# Substitutions in an antibody Fv against a DapH/DapD/GlmU-related protein

The target was a DapH/DapD/GlmU-related protein from the Terrabacteria group: KDELIFEGYTKREPVIIEDRVWIGARCIILPGVTIGKGATVGAGAVVTKDVPPYTVVAGNPAKVVKYKLGNESQNYTQEKLKI

The starting Fv, with heavy and light chains each numbered sequentially: VH: EVQLQQSGAELVKPGASVKLSCTASGFTLTKYYVHWVKQRPEKGLEWIGRIYPKYSYAKYDPKFQDKATITADTSSNTAYLQLSSLTSEDTAVYYCAGIYDPLDQYWGQGTTLTVSS VL: DIQMTQSPASLSASVGETVTITCRASGNEELVVAWYQQKQGKSPQLLVYNTFFLADGVPSRFSGSGSGTQYSLKINSLQPEDFGSYYCQHLYGPPLTFGGGTKLEIK

Predicted complex (target, then binder):
């Protein structure tokens, strides 16, 4: 909570955090960064670039360390096709 | 039907500006990032930038920062690409794409822009 | 900014053959790569996301791989419907840069 990016947010470069994101303790997320659906940000990471959906980033600067299969994306795609 | 419909072909003179549109029907554009992609004849795809319509927040490839302006009008469910100071290098097909995550994408049909004296 | 160098620029192959298209990144960071297919006169369509995973409805004869500076799309047992152009795109940006494309002709 107390290390949330909102204190670093200024008027024109929002931080956007999508659904199902997990953010570890004491992360720094720079203004203008988007953290995509289902991503994980490892504890202590310094995120300077957008984090693609369903990836895990860690470190300073944060880098992709793992790739996740989008199980929810598969379900969502099926529902979208039904519509 | 669910689709992104792009505005019609444009023939414009060098030095002018043009504003291309991309309208969603069957879904709400504000949940999606709207990307714009340029494709010149015999060239590949080039990412111009994207906008998150909910916050009117756009990001650009630096190559297009002084050429392109991306906006959105949430009340009309439409995103726009404005191109300024047109030259022959701007002659291309321009695609819009609404992307929420990789598996939830809609692409428009493309708009052909021709810049000719 | 990271540049993506895609090869080959064009490729001619027979139905049933296996082909591989590659993209090389200019940087030294681990990337996240997507692959798109574009049929003549149509919009691009996603084949592979997050380097490895197939989009819904994409036949299993397609596969993505790579790490570091080199990423590949492999198409096993080519079918007539596979002709068209293919593009890689890195997604750890912005910018979200495309490769130069590969035109695949089936003979």
């Amino acid at each position: 909570k107390d290390e949330l990016i909102f204190e670093g947010y200024t008027k024109r470069e929002p931080v956007i955090i999508e659904d199902r994101v997990w953010i570890g303790a004491r992360c720094i997320i720079l203004p203008g960064v988007t953290i995509g659906k289902g991503a994980t940000v490892g504890a202590g990471a310094v995120v300077t670039k957008d984090v693609p959906p369903y990836t895990v980033v860690a470190g300073n600067p944060a880098k992709v360390v793992k790739y996740k299969l989008g199980n929810e994306s598969q379900n969502y795609t099926q529902e979208k096709l039904k519509i | 039907e669910v689709q992104l419909q792009q505005s019609g072909a444009e023939l414009v003179k060098p030095g002018a500006s043009v504003k291309l549109s991309c309208t969603a029907s069957g879904f709400t554009l504000t949940k999606y990032y709207v990307h714009w992609v340029k494709q010149r004849p015999e060239k590949g795809l080039e990412w111009i930038g994207r906008i998150y319509p909910k916050y009117s927040y756009a990001k650009y490839d630096p190559k297009f920062q002084d050429k392109a302006t991306i906006t959105a009008d949430t009340s009309s469910n439409t995103a726009y690409l404005q191109l300024s100071s047109l030259t022959s290098e701007d002659t291309a097909v321009y695609y819009c794409a609404g992307i929420y995550d990789p598996l939830d994408q809609y692409w428009g049909q493309g708009t052909t822009l021709t810049v000719s004296s | 900014d990271i540049q993506m160098t895609q090869s080959p620029a064009s490729l001619s192959a027979s139905v049933g053959e296996t082909v591989t298209i590659t993209c090389r990144a200019s940087g030294n960071e681990e990337l996240v790569v997507a692959w798109y297919q574009q049929k003549q006169g149509k919009s691009p369509q996603l084949l592979v996301y997050n380097t490895f995973f197939l989009a819904d409805g994409v036949p299993s004869r397609f596969s993505g791989s790579g790490s570091g500076t080199q990423y590949s799309l492999k198409i096993n047992s080519l079918q007539p419907e596979d002709f068209g152009s293919y593009y890689c795109q890195h997604l750890y940006g912005p910018p979200l840069t495309f490769g130069g494309g590969t035109k695949l002709e089936i003979k």

All structures and binding outcomes here were computed rather than measured.

## Round 1: light Val32Met

Light Val32 in CDR-L1 rested against target Pro52 and Val64. The Val32Met variant was predicted to bind far worse, so the starting design remained the incumbent. No reliable pose emerged, perhaps because methionine was too long for the space.

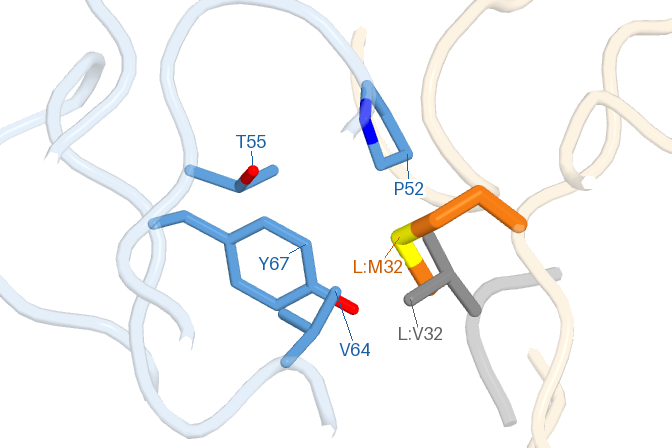
Light Val32Met near target Pro52 and Val64, with the old side chain gray, the new one orange and target residues blue. In every panel, a dashed line is a polar contact in that particular model; only those that persist from model to model count as bonds in the text.

## Round 2: heavy Asp101Gln + light Glu30Tyr + light Gly93Lys

Heavy Asp101 (CDR-H3) paired with target Lys37, light Glu30 (CDR-L1) grazed the target, and light Gly93 (CDR-L3) shared a backbone hydrogen bond with target Asp50. Under these substitutions, predicted binding was far worse. The complex could not be modelled confidently, and no single culprit could be identified.

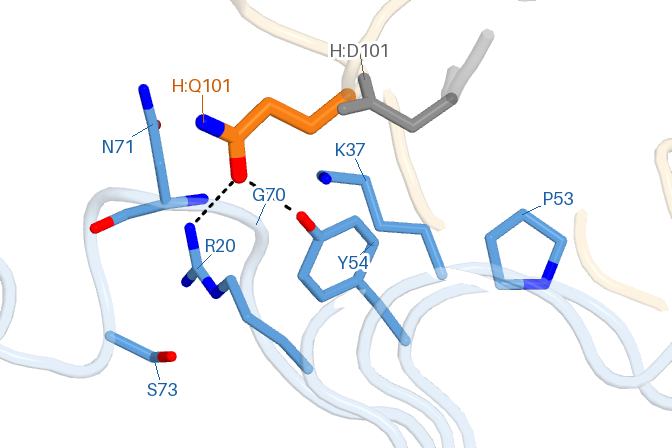
Heavy Asp101Gln near target Lys37, Pro53 and Tyr54.

## Round 3: heavy Tyr52Leu + heavy Tyr57Leu + light Asn50Met

In CDR-H2, heavy Tyr52 touched target Ile16, and heavy Tyr57 covered target Glu13, Pro14 and Gly32. Light Asn50 (CDR-L2) hydrogen-bonded to the target backbone at Pro53 and Tyr54. The combination sharply reduced predicted affinity. The pose was uncertain, but none of the new side chains could plausibly replace a hydrogen bond.

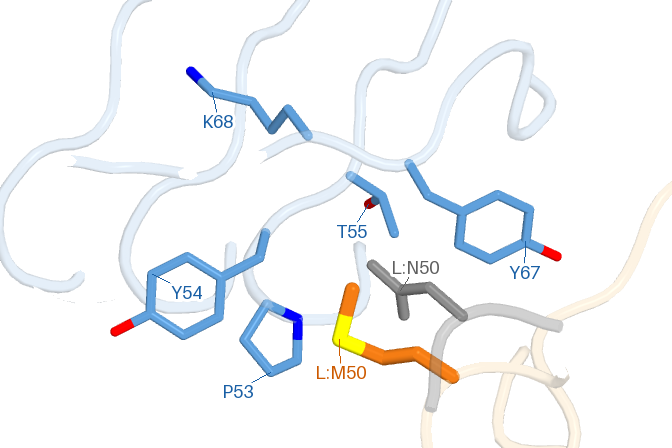
Light Asn50Met near target Pro53 and Tyr54.

## Round 4: heavy Tyr32Glu + light Phe52Tyr

Heavy Tyr32 (CDR-H1) had no consistent target contact, while light Phe52 (CDR-L2) leaned on target Tyr67. The variant was predicted to bind about as well and was not kept. Heavy Glu32 stayed unengaged, and light Tyr52 retained target Tyr67 while reaching Leu81. Gains and losses elsewhere may have cancelled.

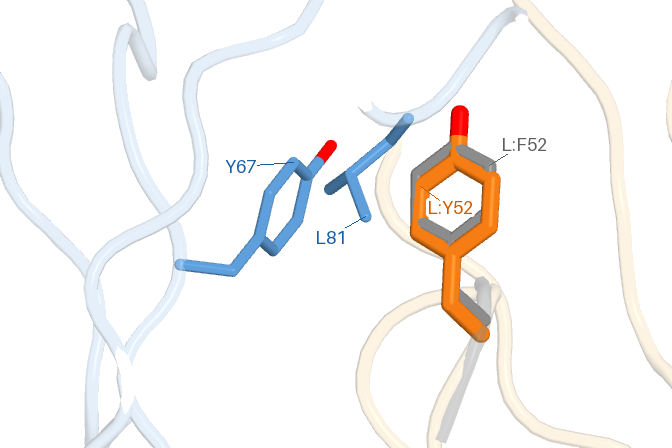
Light Phe52Tyr near target Tyr67 and Leu81, with the old binder overlaid on the new pose.

## Round 5: heavy Tyr57Lys

Heavy Tyr57 lay across target Glu13 and Pro14 and hydrogen-bonded to the Gly32 backbone. Under Tyr57Lys, modelled binding was worse. No dependable pose resulted, but the ring's fit probably mattered more than a positive charge near target Glu13.

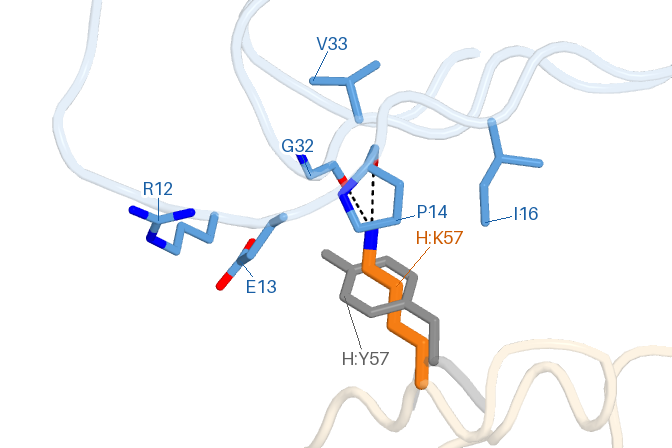
Heavy Tyr57Lys near target Glu13, Pro14 and Gly32.

## Round 6: heavy Tyr52Gln

Heavy Tyr52 sat against target Ile16. Glutamine enhanced predicted affinity, and this variant became the incumbent. The new side chain only brushed that isoleucine, while framework residue light Tyr49 gained a hydrogen bond to the target Gly70 backbone. The local contacts did not explain the gain, though a smaller residue may have let the Fv settle differently.

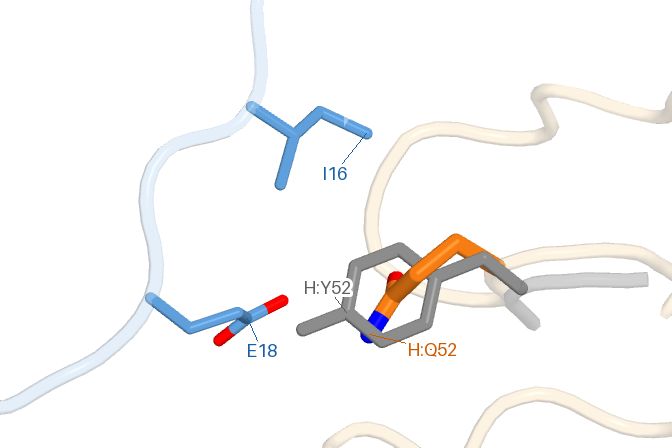
Heavy Tyr52Gln near target Ile16 and Glu18.

## Round 7: heavy Tyr100Glu

Heavy Tyr100 (CDR-H3) contacted target Glu18 and Lys37 and hydrogen-bonded to Asp19. The Tyr100Glu variant was predicted to bind worse. Glutamate formed a salt bridge with target Lys37 but lost the Asp19 bond, and the two nearby target acids probably disfavored another negative charge.

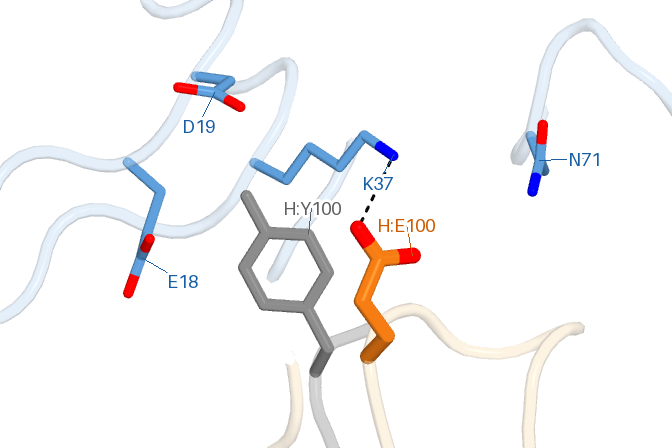
Heavy Tyr100Glu near target Glu18, Asp19 and Lys37.

## Round 8: heavy Tyr33His

Heavy Tyr33 (CDR-H1) hydrogen-bonded to target Glu18 and touched Thr34. Under Tyr33His, predicted binding was essentially unaffected, and the incumbent stayed. Histidine scarcely reached either residue, but heavy Gln52 now hydrogen-bonded to both, possibly compensating.

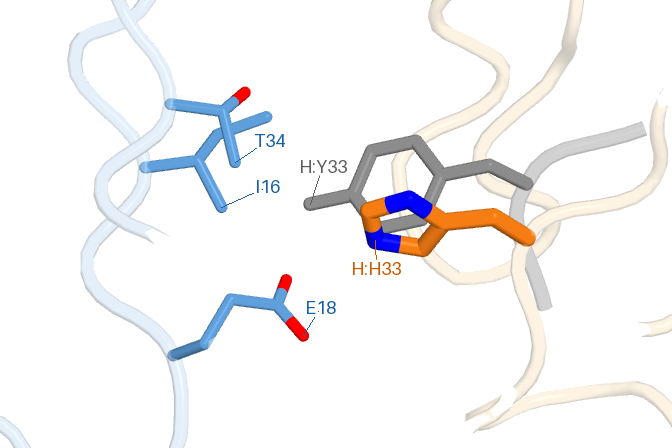
Heavy Tyr33His near target Glu18 and Thr34.

## Round 9: heavy Asp101Ala + light Leu91Thr + light Leu96Tyr

Heavy Asp101 formed a salt bridge with target Lys37 and touched Pro53 and Tyr54. In CDR-L3, light Leu91 grazed target Pro52, and light Leu96 had no stable contact. Together the substitutions enhanced predicted affinity, and all were carried forward.

Light Tyr96 hydrogen-bonded to target Asp50, which light Pro94 now also touched. Heavy Ala101 and light Thr91 made only marginal contact. The new bond was a plausible contributor, although no variant isolated it.

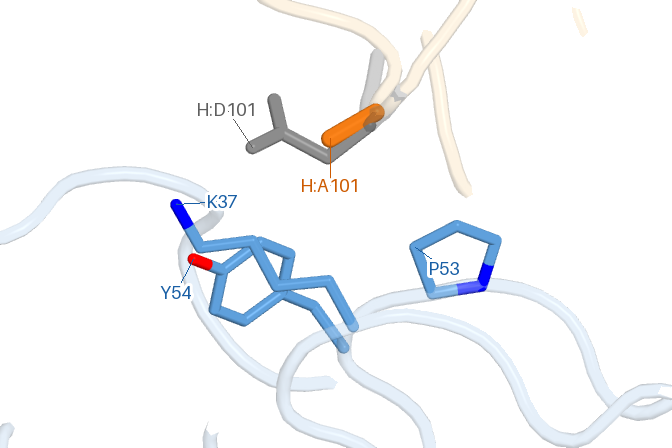
Heavy Asp101Ala near target Lys37, Pro53 and Tyr54.

## Round 10: heavy Leu103Tyr + light Glu30Arg + light Tyr92Arg

Heavy Leu103 (CDR-H3) touched target Gly70, and light Glu30 skimmed target Lys63 and Tyr67. Light Tyr92 (CDR-L3) spread over target Lys49 through Pro52, plus Val64. The variant was predicted to bind far worse.

Heavy Tyr103 and light Arg30 added hydrogen bonds, but light Arg92 lost packing against target Asp50 and Val51, and heavy Tyr100 loosened its hold on target Glu18 and Asp19. Trading a broad ring for a positive charge beside target Lys49 may have hurt.

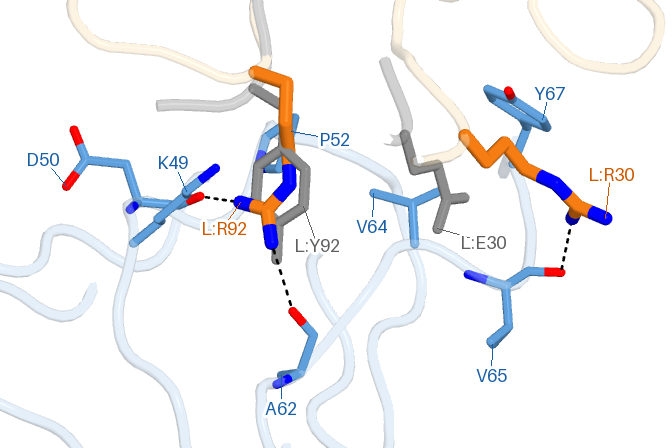
Light Tyr92Arg + light Glu30Arg near target Lys49, Asp50, Val64 and Tyr67.

## Round 11: light Phe52Ser

Light Phe52 lay against target Tyr67 and Ile83. Under Phe52Ser, computed binding was worse. Serine made no lasting contact, and although light Thr51 picked up target Tyr67, that apparently could not replace the aromatic packing.

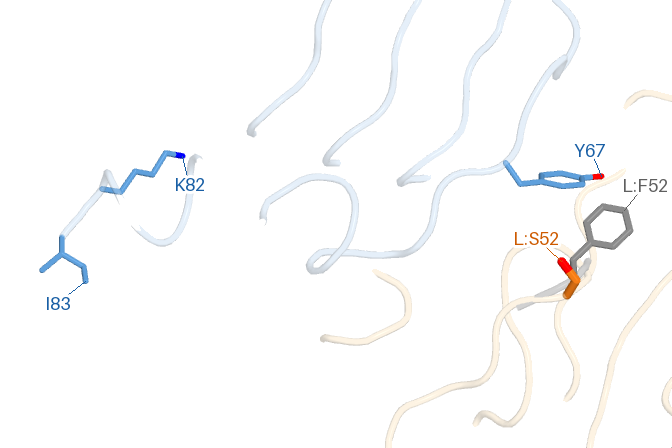
Light Phe52Ser near target Tyr67 and Ile83.

## Round 12: light Val32Tyr + light Asn50Leu + light Phe53Tyr

Light Val32 touched target Pro52, Val64 and Tyr67, light Asn50 bonded to the target backbone, and light Phe53 (CDR-L2) covered target Tyr67 through Leu69. This set greatly reduced predicted affinity. No trustworthy pose was found. Crowding at light 32 and lost hydrogen bonding at light 50 would fit rounds 1 and 3.

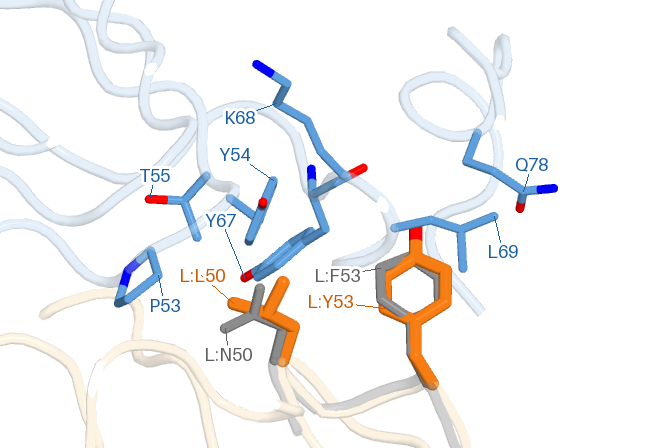
Light Phe53Tyr + light Asn50Leu, overlaid on the earlier pose, near target Pro53, Tyr54 and Tyr67.

## Round 13: heavy Tyr57Arg

Heavy Tyr57 still covered target Glu13 and Pro14 and bonded to the Gly32 backbone. The Tyr57Arg variant was expected to bind worse. Arginine bonded to the target Pro14 backbone instead and lost Glu13. As with lysine, a flexible cation seemed a poor replacement for the ring.

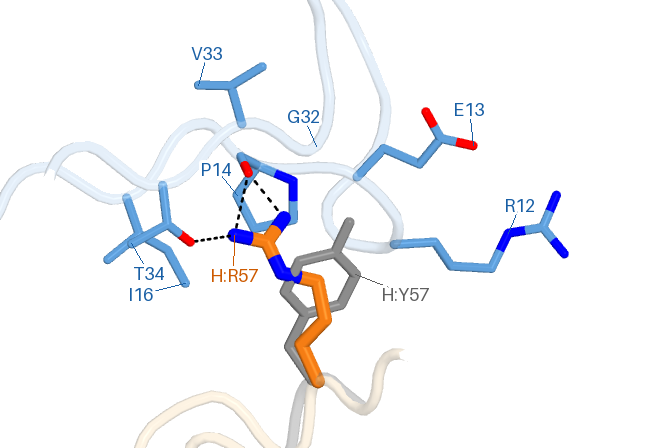
Heavy Tyr57Arg near target Glu13, Pro14 and Gly32.

## Round 14: heavy Tyr33Phe + heavy Tyr100His + light Tyr92Trp

Each tyrosine hydrogen-bonded to the target: heavy Tyr33 to Glu18, heavy Tyr100 to Glu18 and Asp19, and light Tyr92 to the Ala62 backbone. Under these substitutions, predicted binding was far worse.

Both bonds to target Glu18 vanished. Light Trp92 bonded to the backbone of target Asp50 rather than Ala62, and light Gly93 lost its own bond there. Aromatic character alone was apparently insufficient, though the individual costs were unresolved.

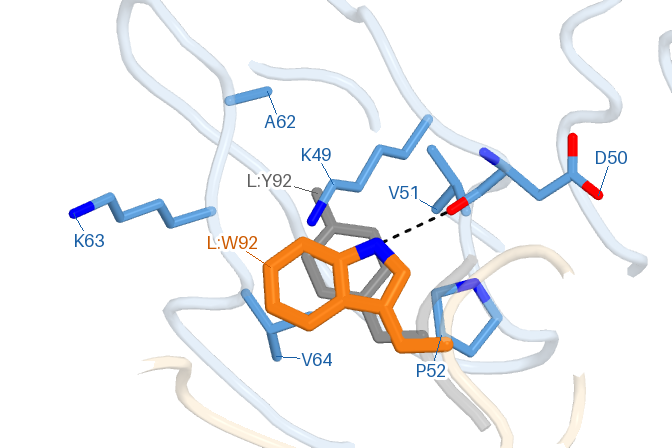
Light Tyr92Trp near target Asp50, Pro52, Ala62 and Val64.

## Round 15: heavy Tyr33His + light Phe52Tyr

Heavy Tyr33 engaged target Glu18 and Thr34, and light Phe52 touched target Tyr67 and Ile83. The pair enhanced predicted affinity, and this variant became the incumbent.

Heavy His33 hydrogen-bonded to target Glu18, heavy Gln52 bonded to target Glu18 and Thr34, and light Tyr52 kept target Tyr67. Both substitutions had appeared in neutral variants, in rounds 8 and 4, so the benefit may have depended on their pairing or on the round 9 background.

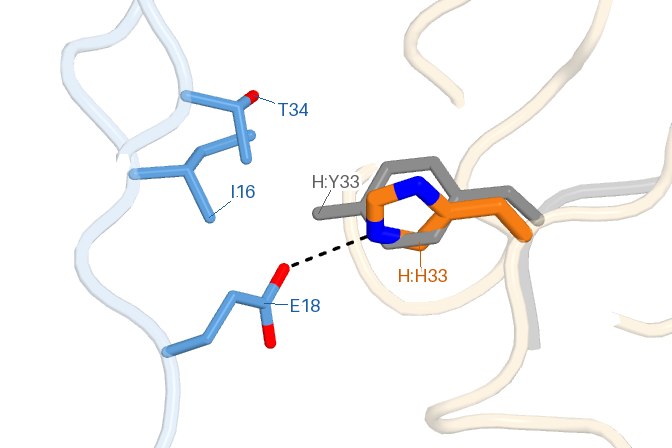
Heavy Tyr33His near target Ile16, Glu18 and Thr34.

## Round 16: heavy His33Asp + heavy Lys59Arg + light Tyr52His

Heavy His33 bonded to target Glu18, heavy Lys59 (CDR-H2) bridged target Asp50 and the Gly32 backbone, and light Tyr52 met target Tyr67. The variant was predicted to bind far worse. Light His52 kept its contact, but heavy Arg59 lost the salt bridge, and heavy Asp33 sat close to target Glu18. Repulsion between those acids likely contributed.

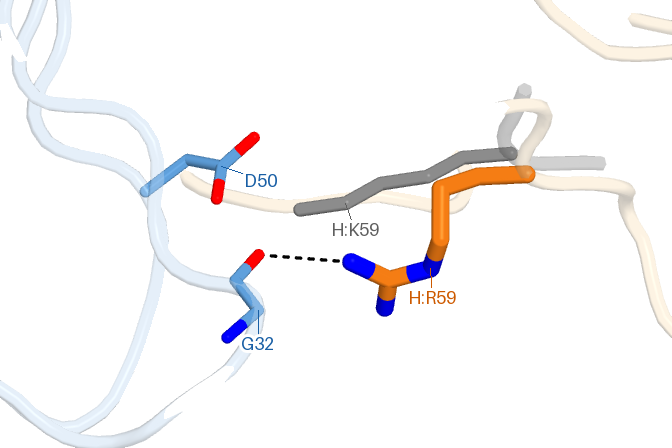
Heavy Lys59Arg near target Gly32 and Asp50.

## Round 17: heavy Gln52Tyr + heavy Tyr55Lys + heavy Leu103Arg

Heavy Gln52 bonded to target Glu18 and Thr34, heavy Tyr55 (CDR-H2) touched target Ile16, and heavy Leu103 met target Gly70 and Asn71. Under this combination, modelled binding was worse. Heavy Tyr52 returned to target Ile16, heavy Lys55 shifted to target Pro14, and heavy Arg103 made little contact. These changes apparently outweighed a new salt bridge between heavy Lys31 and target Asp19.

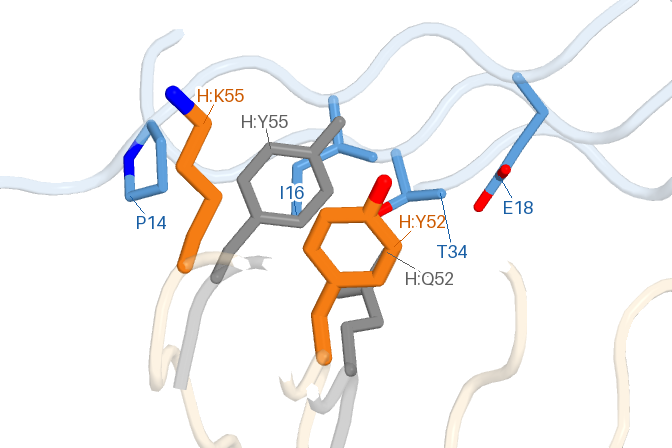
Heavy Gln52Tyr + heavy Tyr55Lys near target Pro14, Ile16, Glu18 and Thr34.

## Round 18: heavy Tyr100Glu

In this incumbent, heavy Tyr100 hydrogen-bonded to target Glu18 and Asp19 and lay against Lys37. Glutamate again reduced predicted affinity. It paired with target Lys37 but lost both acids, suggesting that the tyrosine's network was worth more than a salt bridge.

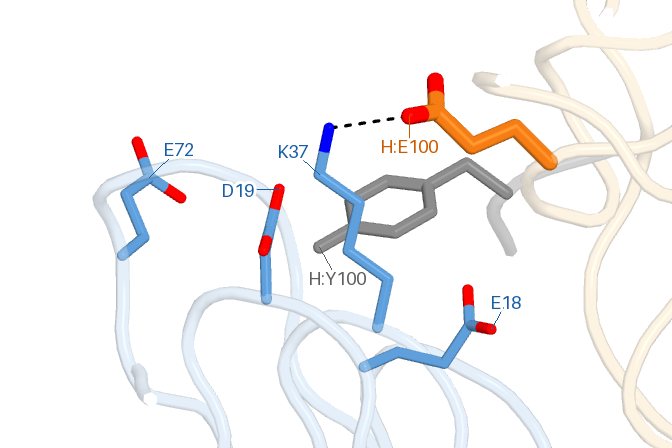
Heavy Tyr100Glu near target Glu18, Asp19 and Lys37.

## What this target wants from a binder

The best design came from round 15 and was predicted to bind far better than the start. It carried heavy Tyr33His + Tyr52Gln + Asp101Ala and light Phe52Tyr + Leu91Thr + Leu96Tyr: VH: EVQLQQSGAELVKPGASVKLSCTASGFTLTKYHVHWVKQRPEKGLEWIGRIQPKYSYAKYDPKFQDKATITADTSSNTAYLQLSSLTSEDTAVYYCAGIYAPLDQYWGQGTTLTVSS VL: DIQMTQSPASLSASVGETVTITCRASGNEELVVAWYQQKQGKSPQLLVYNTYFLADGVPSRFSGSGSGTQYSLKINSLQPEDFGSYYCQHTYGPPYTFGGGTKLEIK

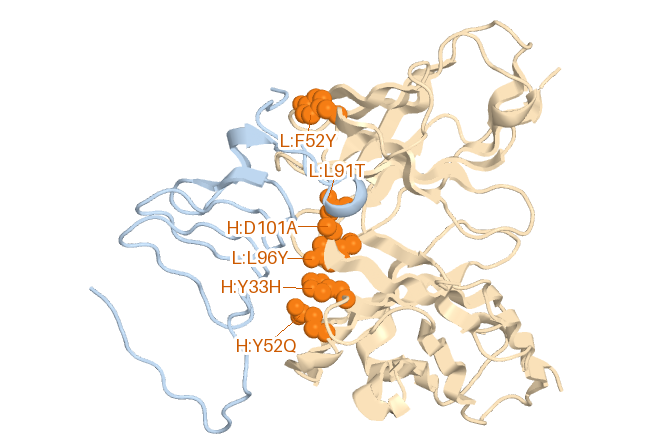
The whole final complex, with the target pale blue, the binder pale orange and side chains that differ from the start as orange spheres.

The predictions favored uncharged hydrogen-bonding side chains around target Glu18, Asp19 and Thr34, supplied by heavy His33, Gln52 and Tyr100. Target Asp50 was held by salt bridges from heavy Arg50 and Lys59 and by hydrogen bonds from light Tyr96 and the light Gly93 backbone.

They also favored tyrosine at heavy 57, phenylalanine or tyrosine at light 52 against target Tyr67, and compact valine at light 32. Light Asn50 and Tyr92 looked worth keeping, though both were changed only in combinations.

The predictions argued against acids at heavy 100 and probably heavy 33, flexible cations at heavy 57, extra bulk at light 32 and removal of the ring at light 52. A new salt bridge did not rescue any variant that gave up established hydrogen bonds to the target's Glu18 and Asp19 patch.